An arginine sits on a β-strand of the ribosome-associated translation inhibitor RaiA, just after a valine and a phenylalanine. Its long, positively charged side chain can form salt bridges, donate hydrogen bonds or pack against a neighbor. RaiA is the target here, and the binder is a helical miniprotein of 90 residues.

Target sequence: MDLVLKGRGVRITDQIRRTAEHKLGKLSRLDPKVTRLEVEVTKEPNPRIDGGHRVEVACTTPRRVFRAEAAGEDVATALDQVLKRLERQILSYRGKLRRRRQSHGLESLP

Starting binder: QWEEIYEEFADQADEDWEEYDEIDDDELRERIYRPFRKINRLMVEYREIREEKKESRESKAELYWLLNDIYYYLFRLERLLRKYRERKRR

All the structures and binding changes below are computed, not measured. Substitutions are always in the binder, and each variant is built on the current lead and compared with it. The starting binder is the first lead, and it has no reliably predicted position on RaiA.

## Variant 1

Q: D16E+R34Y+R41N lengthens an acid in helix 1 and removes two positive charges from helix 2, none with a known partner. If this variant were made, would it lose grip on the target?

A: Yes, its predicted grip loosens. Its position is also uncertain, so contacts cannot say why.

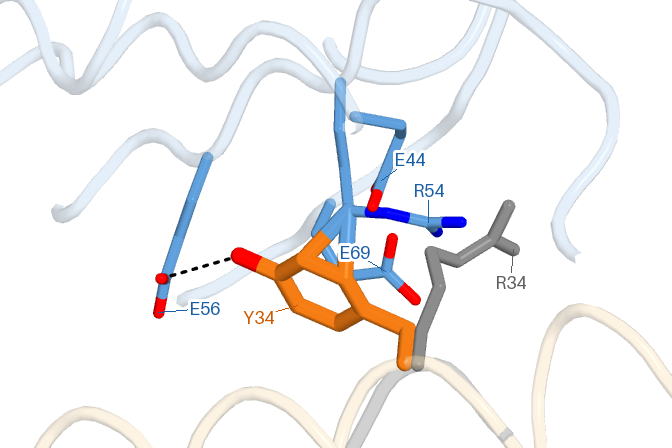
R34Y near target E44, R54, E56 and E69, with the old binder overlaid on the new pose; old side chains are gray, new ones orange and target residues blue. The close-ups each come from a single predicted structure, whose polar contacts are dashed; the text counts only contacts that most of the models share.

## Variant 2

Q: E30R+N68D reverses a charge in helix 2 and adds an acid to helix 3. Neither original residue has a dependable contact. Would this tighten or loosen the grip?

A: Loosen it, by prediction. No clear binding mode emerges to explain the drop.

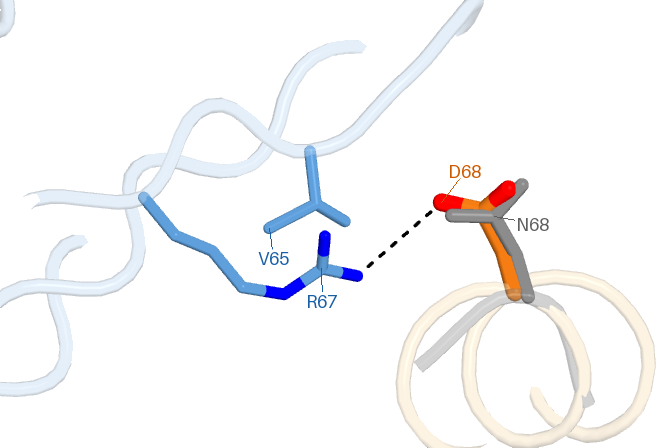
N68D near target V65 and R67, with the old binder overlaid on the new pose.

## Variant 3

Q: Q12N+E27D+R34H shortens an amide in helix 1, and shortens an acid and replaces an arginine in helix 2, all without established partners. Where does it land relative to the current lead?

A: Below it in predicted binding. The binder remains unsettled, and no substitution can be singled out.

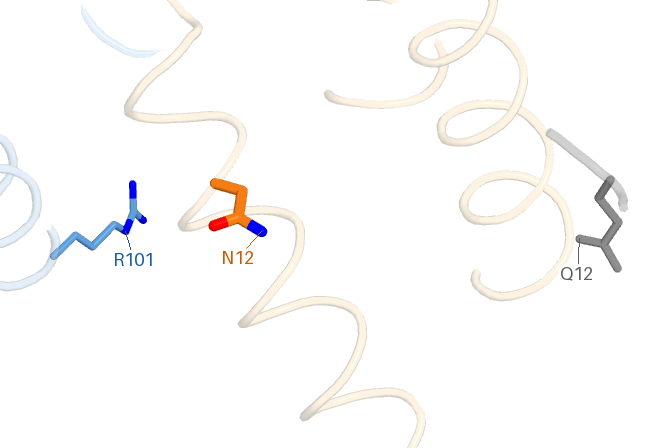
Q12N near target R101, with the old binder overlaid on the new pose.

## Variant 4

Q: R34S+D69A trades charged residues in helices 2 and 3, whose contacts are unknown, for small neutral ones. Is the binder improved?

A: It appears not; predicted binding is about the same. With neither design firmly placed, the tie says little about these positions.

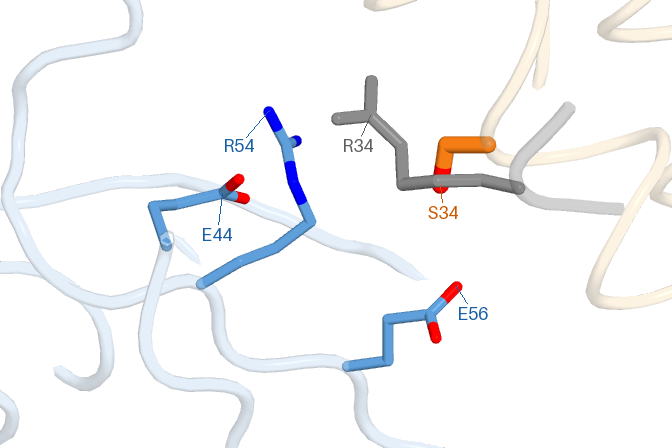
R34S near target E44, R54 and E56.

## Variant 5

Q: E18H+R76W replaces a loop acid with histidine and a helix 3 arginine with tryptophan. Neither has an assigned partner. Would this variant lose grip?

A: Yes, its grip is expected to loosen. The new rings find no dependable contacts, and the cause stays open.

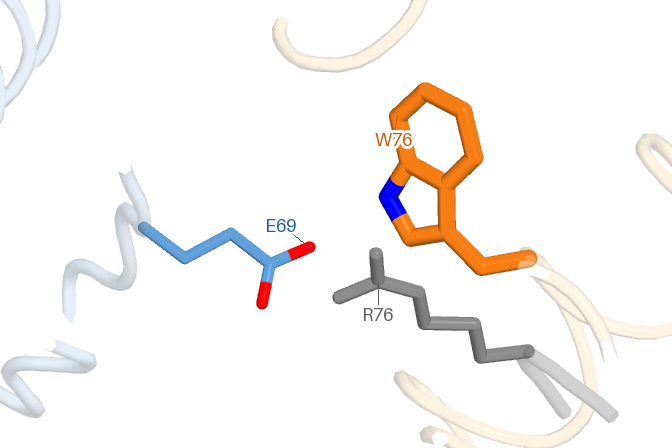
R76W near target E69.

## Variant 6

Q: E8S+R76I removes a negative charge from helix 1 and a positive one from helix 3, again with no known contacts. Would it tighten or loosen the grip?

A: Loosen it, as modelled, with no trustworthy interface to show why. The starting binder remains the current lead.

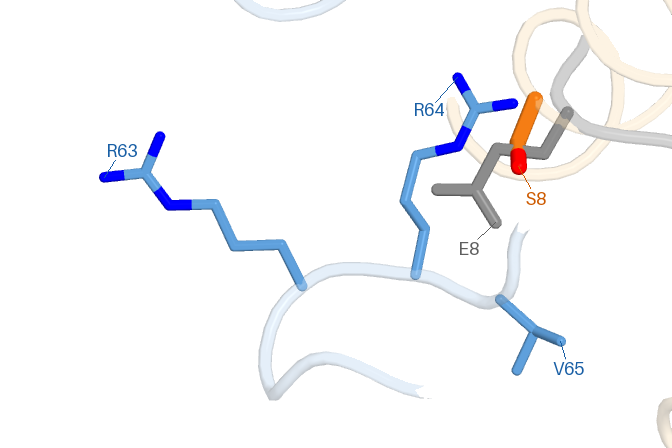
E8S near target R63, R64 and V65.

## Variant 7

Q: Q12N+D24S shortens the helix 1 amide and neutralizes a loop acid, neither with an established contact. Where does it land relative to the current lead?

A: Above it in predicted binding, and the binder now has a defined position. Its N12 hydrogen-bonds to the backbone of target V65 and to target R67 and Q89, and packs against R67. A short amide plausibly suits this polar strand, while S24 makes no lasting contact. Yet Q12N was also in variant 3, so it is no guarantee, and the credit belongs to the pair. Both substitutions are carried forward.

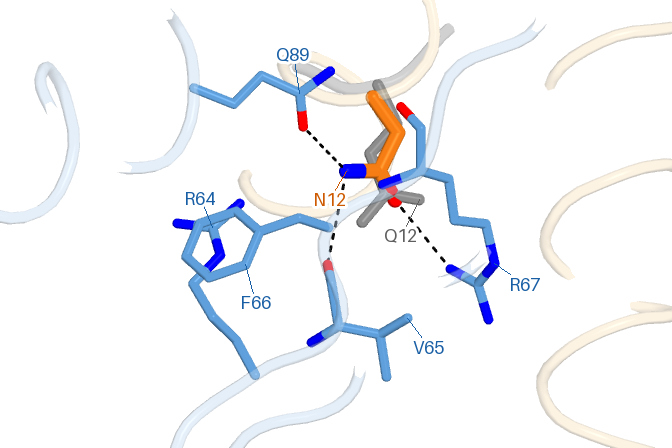
Q12N with target R64, V65, F66, R67 and Q89.

## Variant 8

Q: D16N+R37Q neutralizes one residue in helix 1 and another in helix 2. Neither touches RaiA consistently. Is the binder improved?

A: It appears not; predicted binding worsens. Binder N16 only grazes target R85, and Q37 stays clear. Binder N12 loses its hydrogen bonds to target R67 and Q89, which may account for the decline.

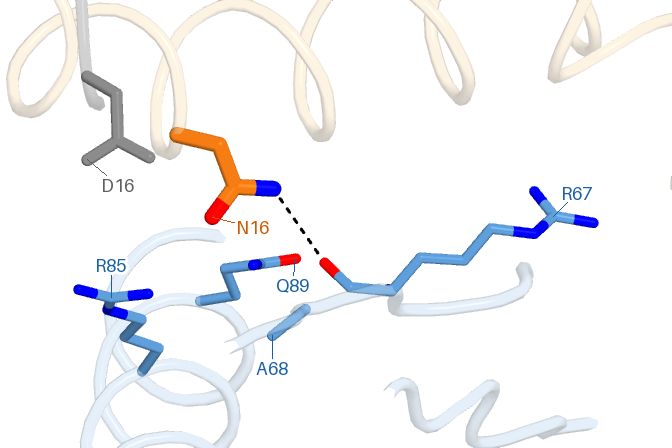
D16N with target R67, A68, R85 and Q89, the old binder overlaid on the new pose.

## Variant 9

Q: E8W+E27F swaps two acids for aromatics. In helix 1, E8 packs against target R64, hydrogen-bonds to the target's V65 backbone and forms a salt bridge with target R67. In helix 2, E27 rests against target I49, near the like charge of target D50. Would this variant lose grip?

A: Yes, its predicted grip loosens greatly, and its position becomes uncertain. Tryptophan cannot replace the salt bridge and may crowd the strand, though F27 could share the blame.

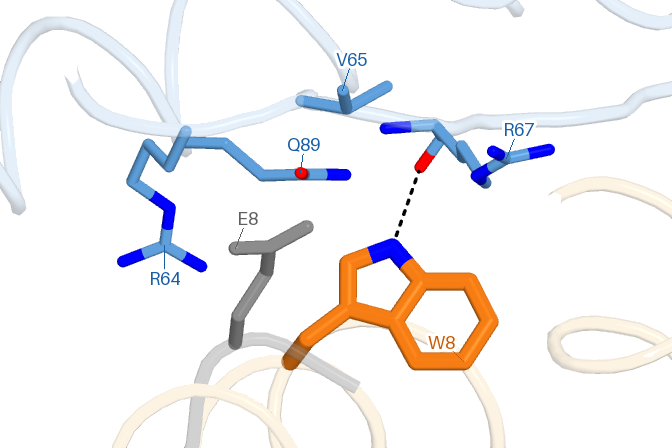
E8W with target R64, V65, R67 and Q89.

## Variant 10

Q: E27S+D69A trims the acid beside target I49 and D50 and removes the helix 3 acid that pairs with target R67. Would it tighten or loosen the grip?

A: Loosen it, by prediction, and the binder is no longer reliably placed. Any relief from repulsion at target D50 may be outweighed by losing the packing and the salt bridge.

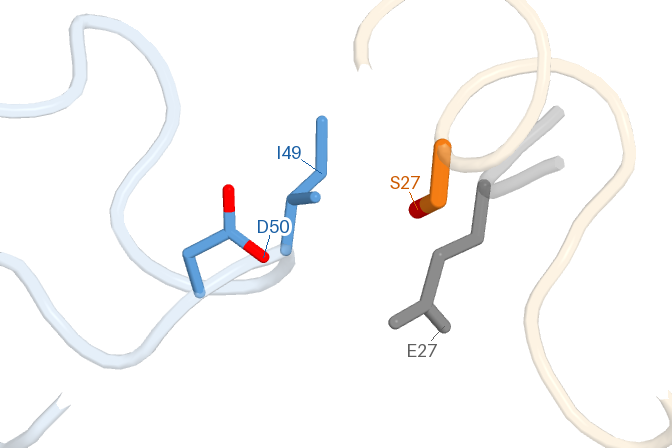
E27S with target I49 and D50.

## Variant 11

Q: E19V+E27S+W65F changes a loop acid with no lasting contact, the acid against target I49, and a helix 3 tryptophan that packs against target V65. Where does it land relative to the current lead?

A: Far below it in predicted binding, with no dependable pose. Every change to binder E27 on this lead has coincided with losing the pose, hinting that it helps seat the binder, but it is never changed alone.

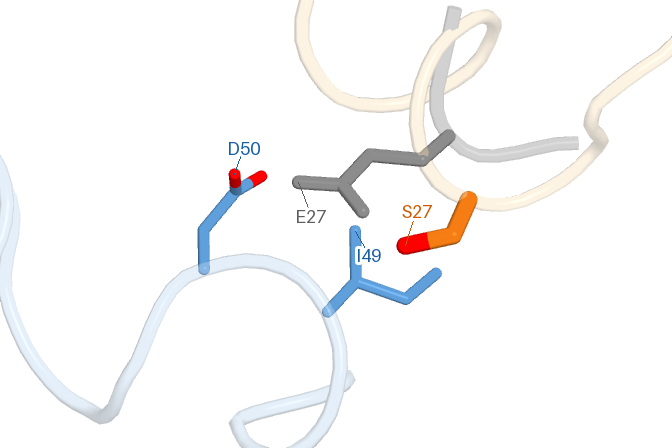
E27S with target I49 and D50, the variant overlaid on the earlier design's pose.

## Variant 12

Q: Y20W+A61I+W65F enlarges a loop residue and a helix 3 residue, neither in regular contact with RaiA, and shrinks the ring that rests on target V65. Is the binder improved?

A: It appears so, by a large predicted margin. Binder F65 now packs against target R36, while W20 and I61 stay off the target. Binder E7 gains a salt bridge with target R100, and binder E18 with target R85. Binder E27 leaves target I49, and binder N68 gives up its hydrogen bond to target R67.

The substitutions may reseat the helices so that more acids reach the target's arginines. W65F was also in variant 11, so it cannot take the credit by itself. All three are carried forward into the new lead.

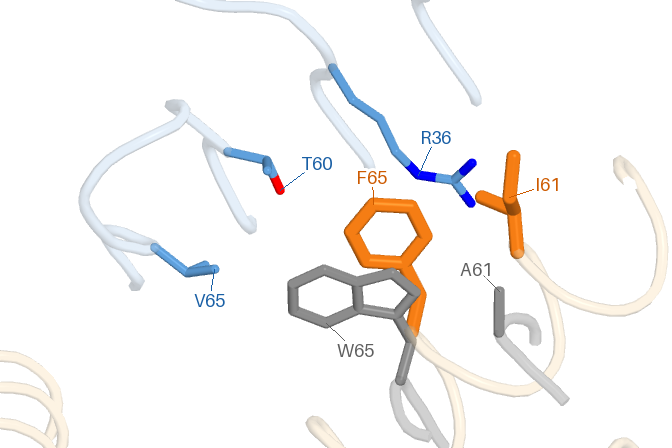
W65F and A61I with target R36, T60 and V65.

## Variant 13

Q: E8D+D16N+R76K shortens the acid that packs against target R64 and V65 and bonds to the V65 backbone and R67. It also neutralizes D16, which has no lasting contact, and alters the helix 3 arginine paired with target E69. Would this variant lose grip?

A: Yes, its predicted grip loosens sharply. Binder K76 keeps its salt bridge and N16 stays clear, but D8 engages only target R64, perhaps being too short to reach R67. Binder D11 loses its bridge to target R64, and binder N12 its hydrogen bond to target R67. New bonds elsewhere, including binder E4 to target R100, do not appear to compensate.

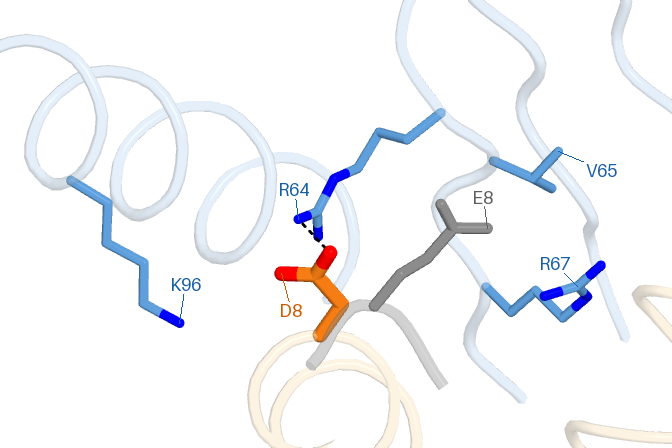
E8D with target R64, V65, R67 and K96.

## Variant 14

Q: D16N+R34S neutralizes the unengaged helix 1 acid and removes a helix 2 arginine that pairs with target D50 and packs against the like-charged target R54. Would it tighten or loosen the grip?

A: Loosen it substantially, as modelled. Binder N16 hydrogen-bonds to the target backbone at R67 and E69, but S34 only brushes target E56. Binder E15 and E18 leave target R85 for target Q89 and R88, and binder E19 takes over at R85. The lost D50 bridge and this reshuffling may both matter. R34S was also in variant 4, but there was no defined interface to lose then.

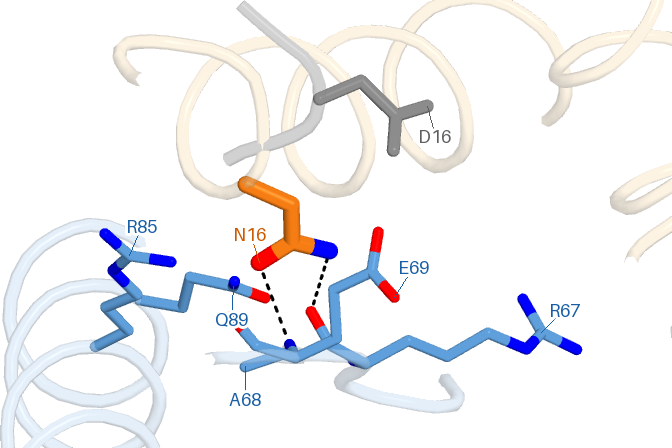
D16N with target R67, A68, E69, R85 and Q89, the old binder overlaid on the new pose.

## Variant 15

Q: D16N+R31S+E78Q removes a charge from each of the three helices, all at positions without regular target contact. Where does it land relative to the current lead?

A: Far below it in predicted binding. Binder N16 grazes target E69 and R85, while S31 and Q78 stay clear. Binder E15 and E18 both lose their salt bridges to target R85, suggesting that residues outside the interface help position those within it.

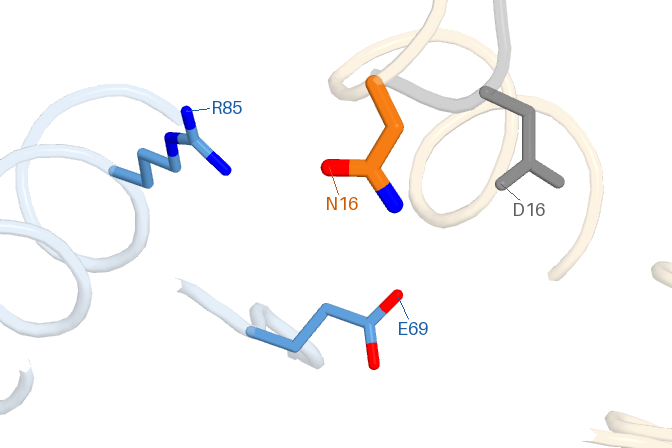
D16N with target E69 and R85.

## Variant 16

Q: E19V+R76K makes an unengaged loop acid hydrophobic and puts lysine in place of the arginine paired with target E69. Is the binder improved?

A: It appears not; predicted binding worsens greatly. Binder K76 keeps the bridge and V19 makes no lasting contact, so the direct contacts do not explain it. Binder E15 and E18 again lose target R85, possibly because the neighboring valine alters the loop.

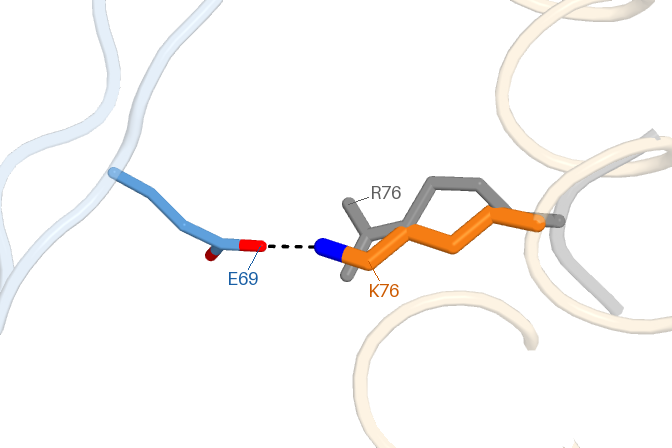
R76K with target E69.

## Variant 17

Q: E7Q+E8P+F9H rewrites a stretch of helix 1. E7 forms salt bridges with target K96 and R100, E8 engages target R64, V65 and R67, and F9 just brushes target R67. Would this variant lose grip?

A: Yes, its predicted grip loosens greatly, and the binder shifts. Its H9 hydrogen-bonds to target R64 and the V65 backbone, but Q7 only grazes R64 and P8 has no lasting contact. Binder D11 loses its salt bridges, and binder N12 its bond to the target backbone. Removing two acids from a basic patch is a likely cause, and proline may also distort the helix.

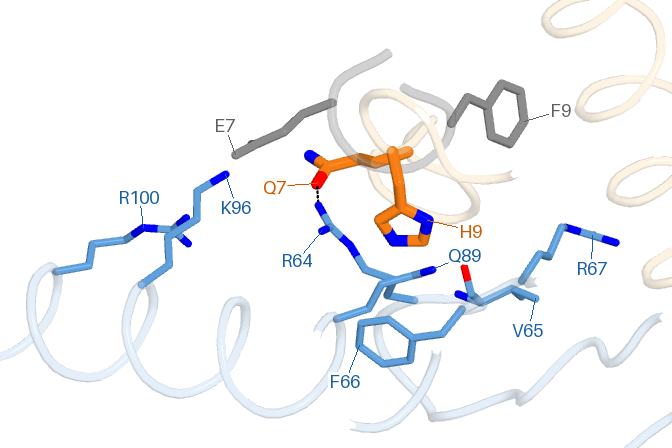
F9H and E7Q with target R64, V65, F66, R67, Q89, K96 and R100.

## Variant 18

Q: R34D+F65T reverses the charge paired with target D50 and removes the ring lying against target R36. Would it tighten or loosen the grip?

A: Loosen it severely, by prediction, leaving no reliable pose. Aspartate could repel target D50, and threonine offers much less packing surface, but the two effects cannot be separated.

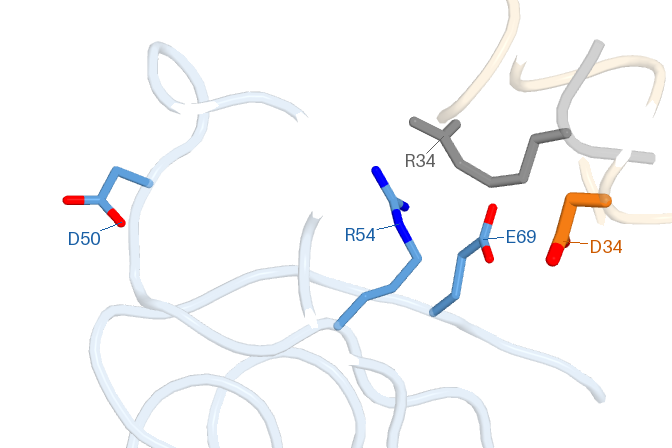
R34D with target D50, R54 and E69.

## What RaiA wants from a binder

The best design overall is variant 12, which carries Q12N+Y20W+D24S+A61I+W65F. It has a confidently modelled interface and is predicted to bind far better than the starting binder.

Final sequence: QWEEIYEEFADNADEDWEEWDEISDDELRERIYRPFRKINRLMVEYREIREEKKESRESKIELYFLLNDIYYYLFRLERLLRKYRERKRR

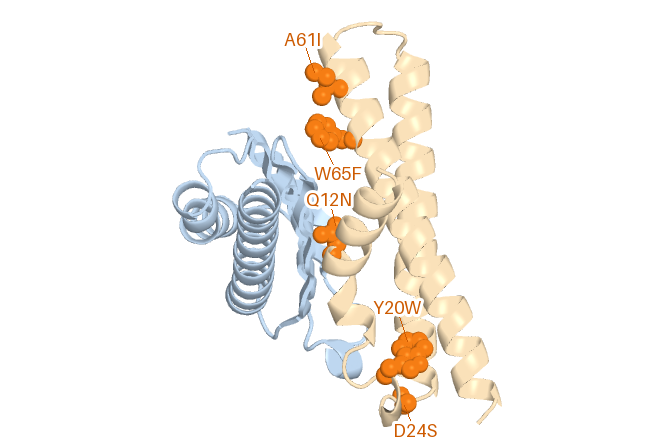
The final complex, with the target pale blue, the binder pale orange and side chains that differ from the start as orange spheres.

The predictions favor an acidic first helix against RaiA's basic residues. Binder E7 pairs with target K96 and R100, binder D11 with target R64 and K96, and binder E15 and the loop's E18 with target R85. At the target strand around V65 and R67, they favor a full-length glutamate at binder position 8 and a short amide at position 12, both reaching backbone as well as side chains.

Helix 2 supplies mostly positive charges: binder R34 meets target D50, and binder K38 and R41 meet target E40, with K38 also reaching E56. Binder E45 pairs with target K6. Helix 3 mixes rings and charges. Binder F65 and Y72 pack against target R36 and R67, binder Y73 hydrogen-bonds to target E56, and binder D69 and R76 pair with target R67 and E69. Several of these contacts are modelled but never tested by substitution.

The predictions disfavor variants that shorten or remove the acid at binder position 8, strip the positive charge from position 34 once it is paired, or pull the binder's acids off target R85. Every variant containing D16N, E19V or R76K also falls below its lead, even though these positions lose no direct contact. Because substitutions always come in groups, these are patterns across variants, and the effect of any single one remains an inference.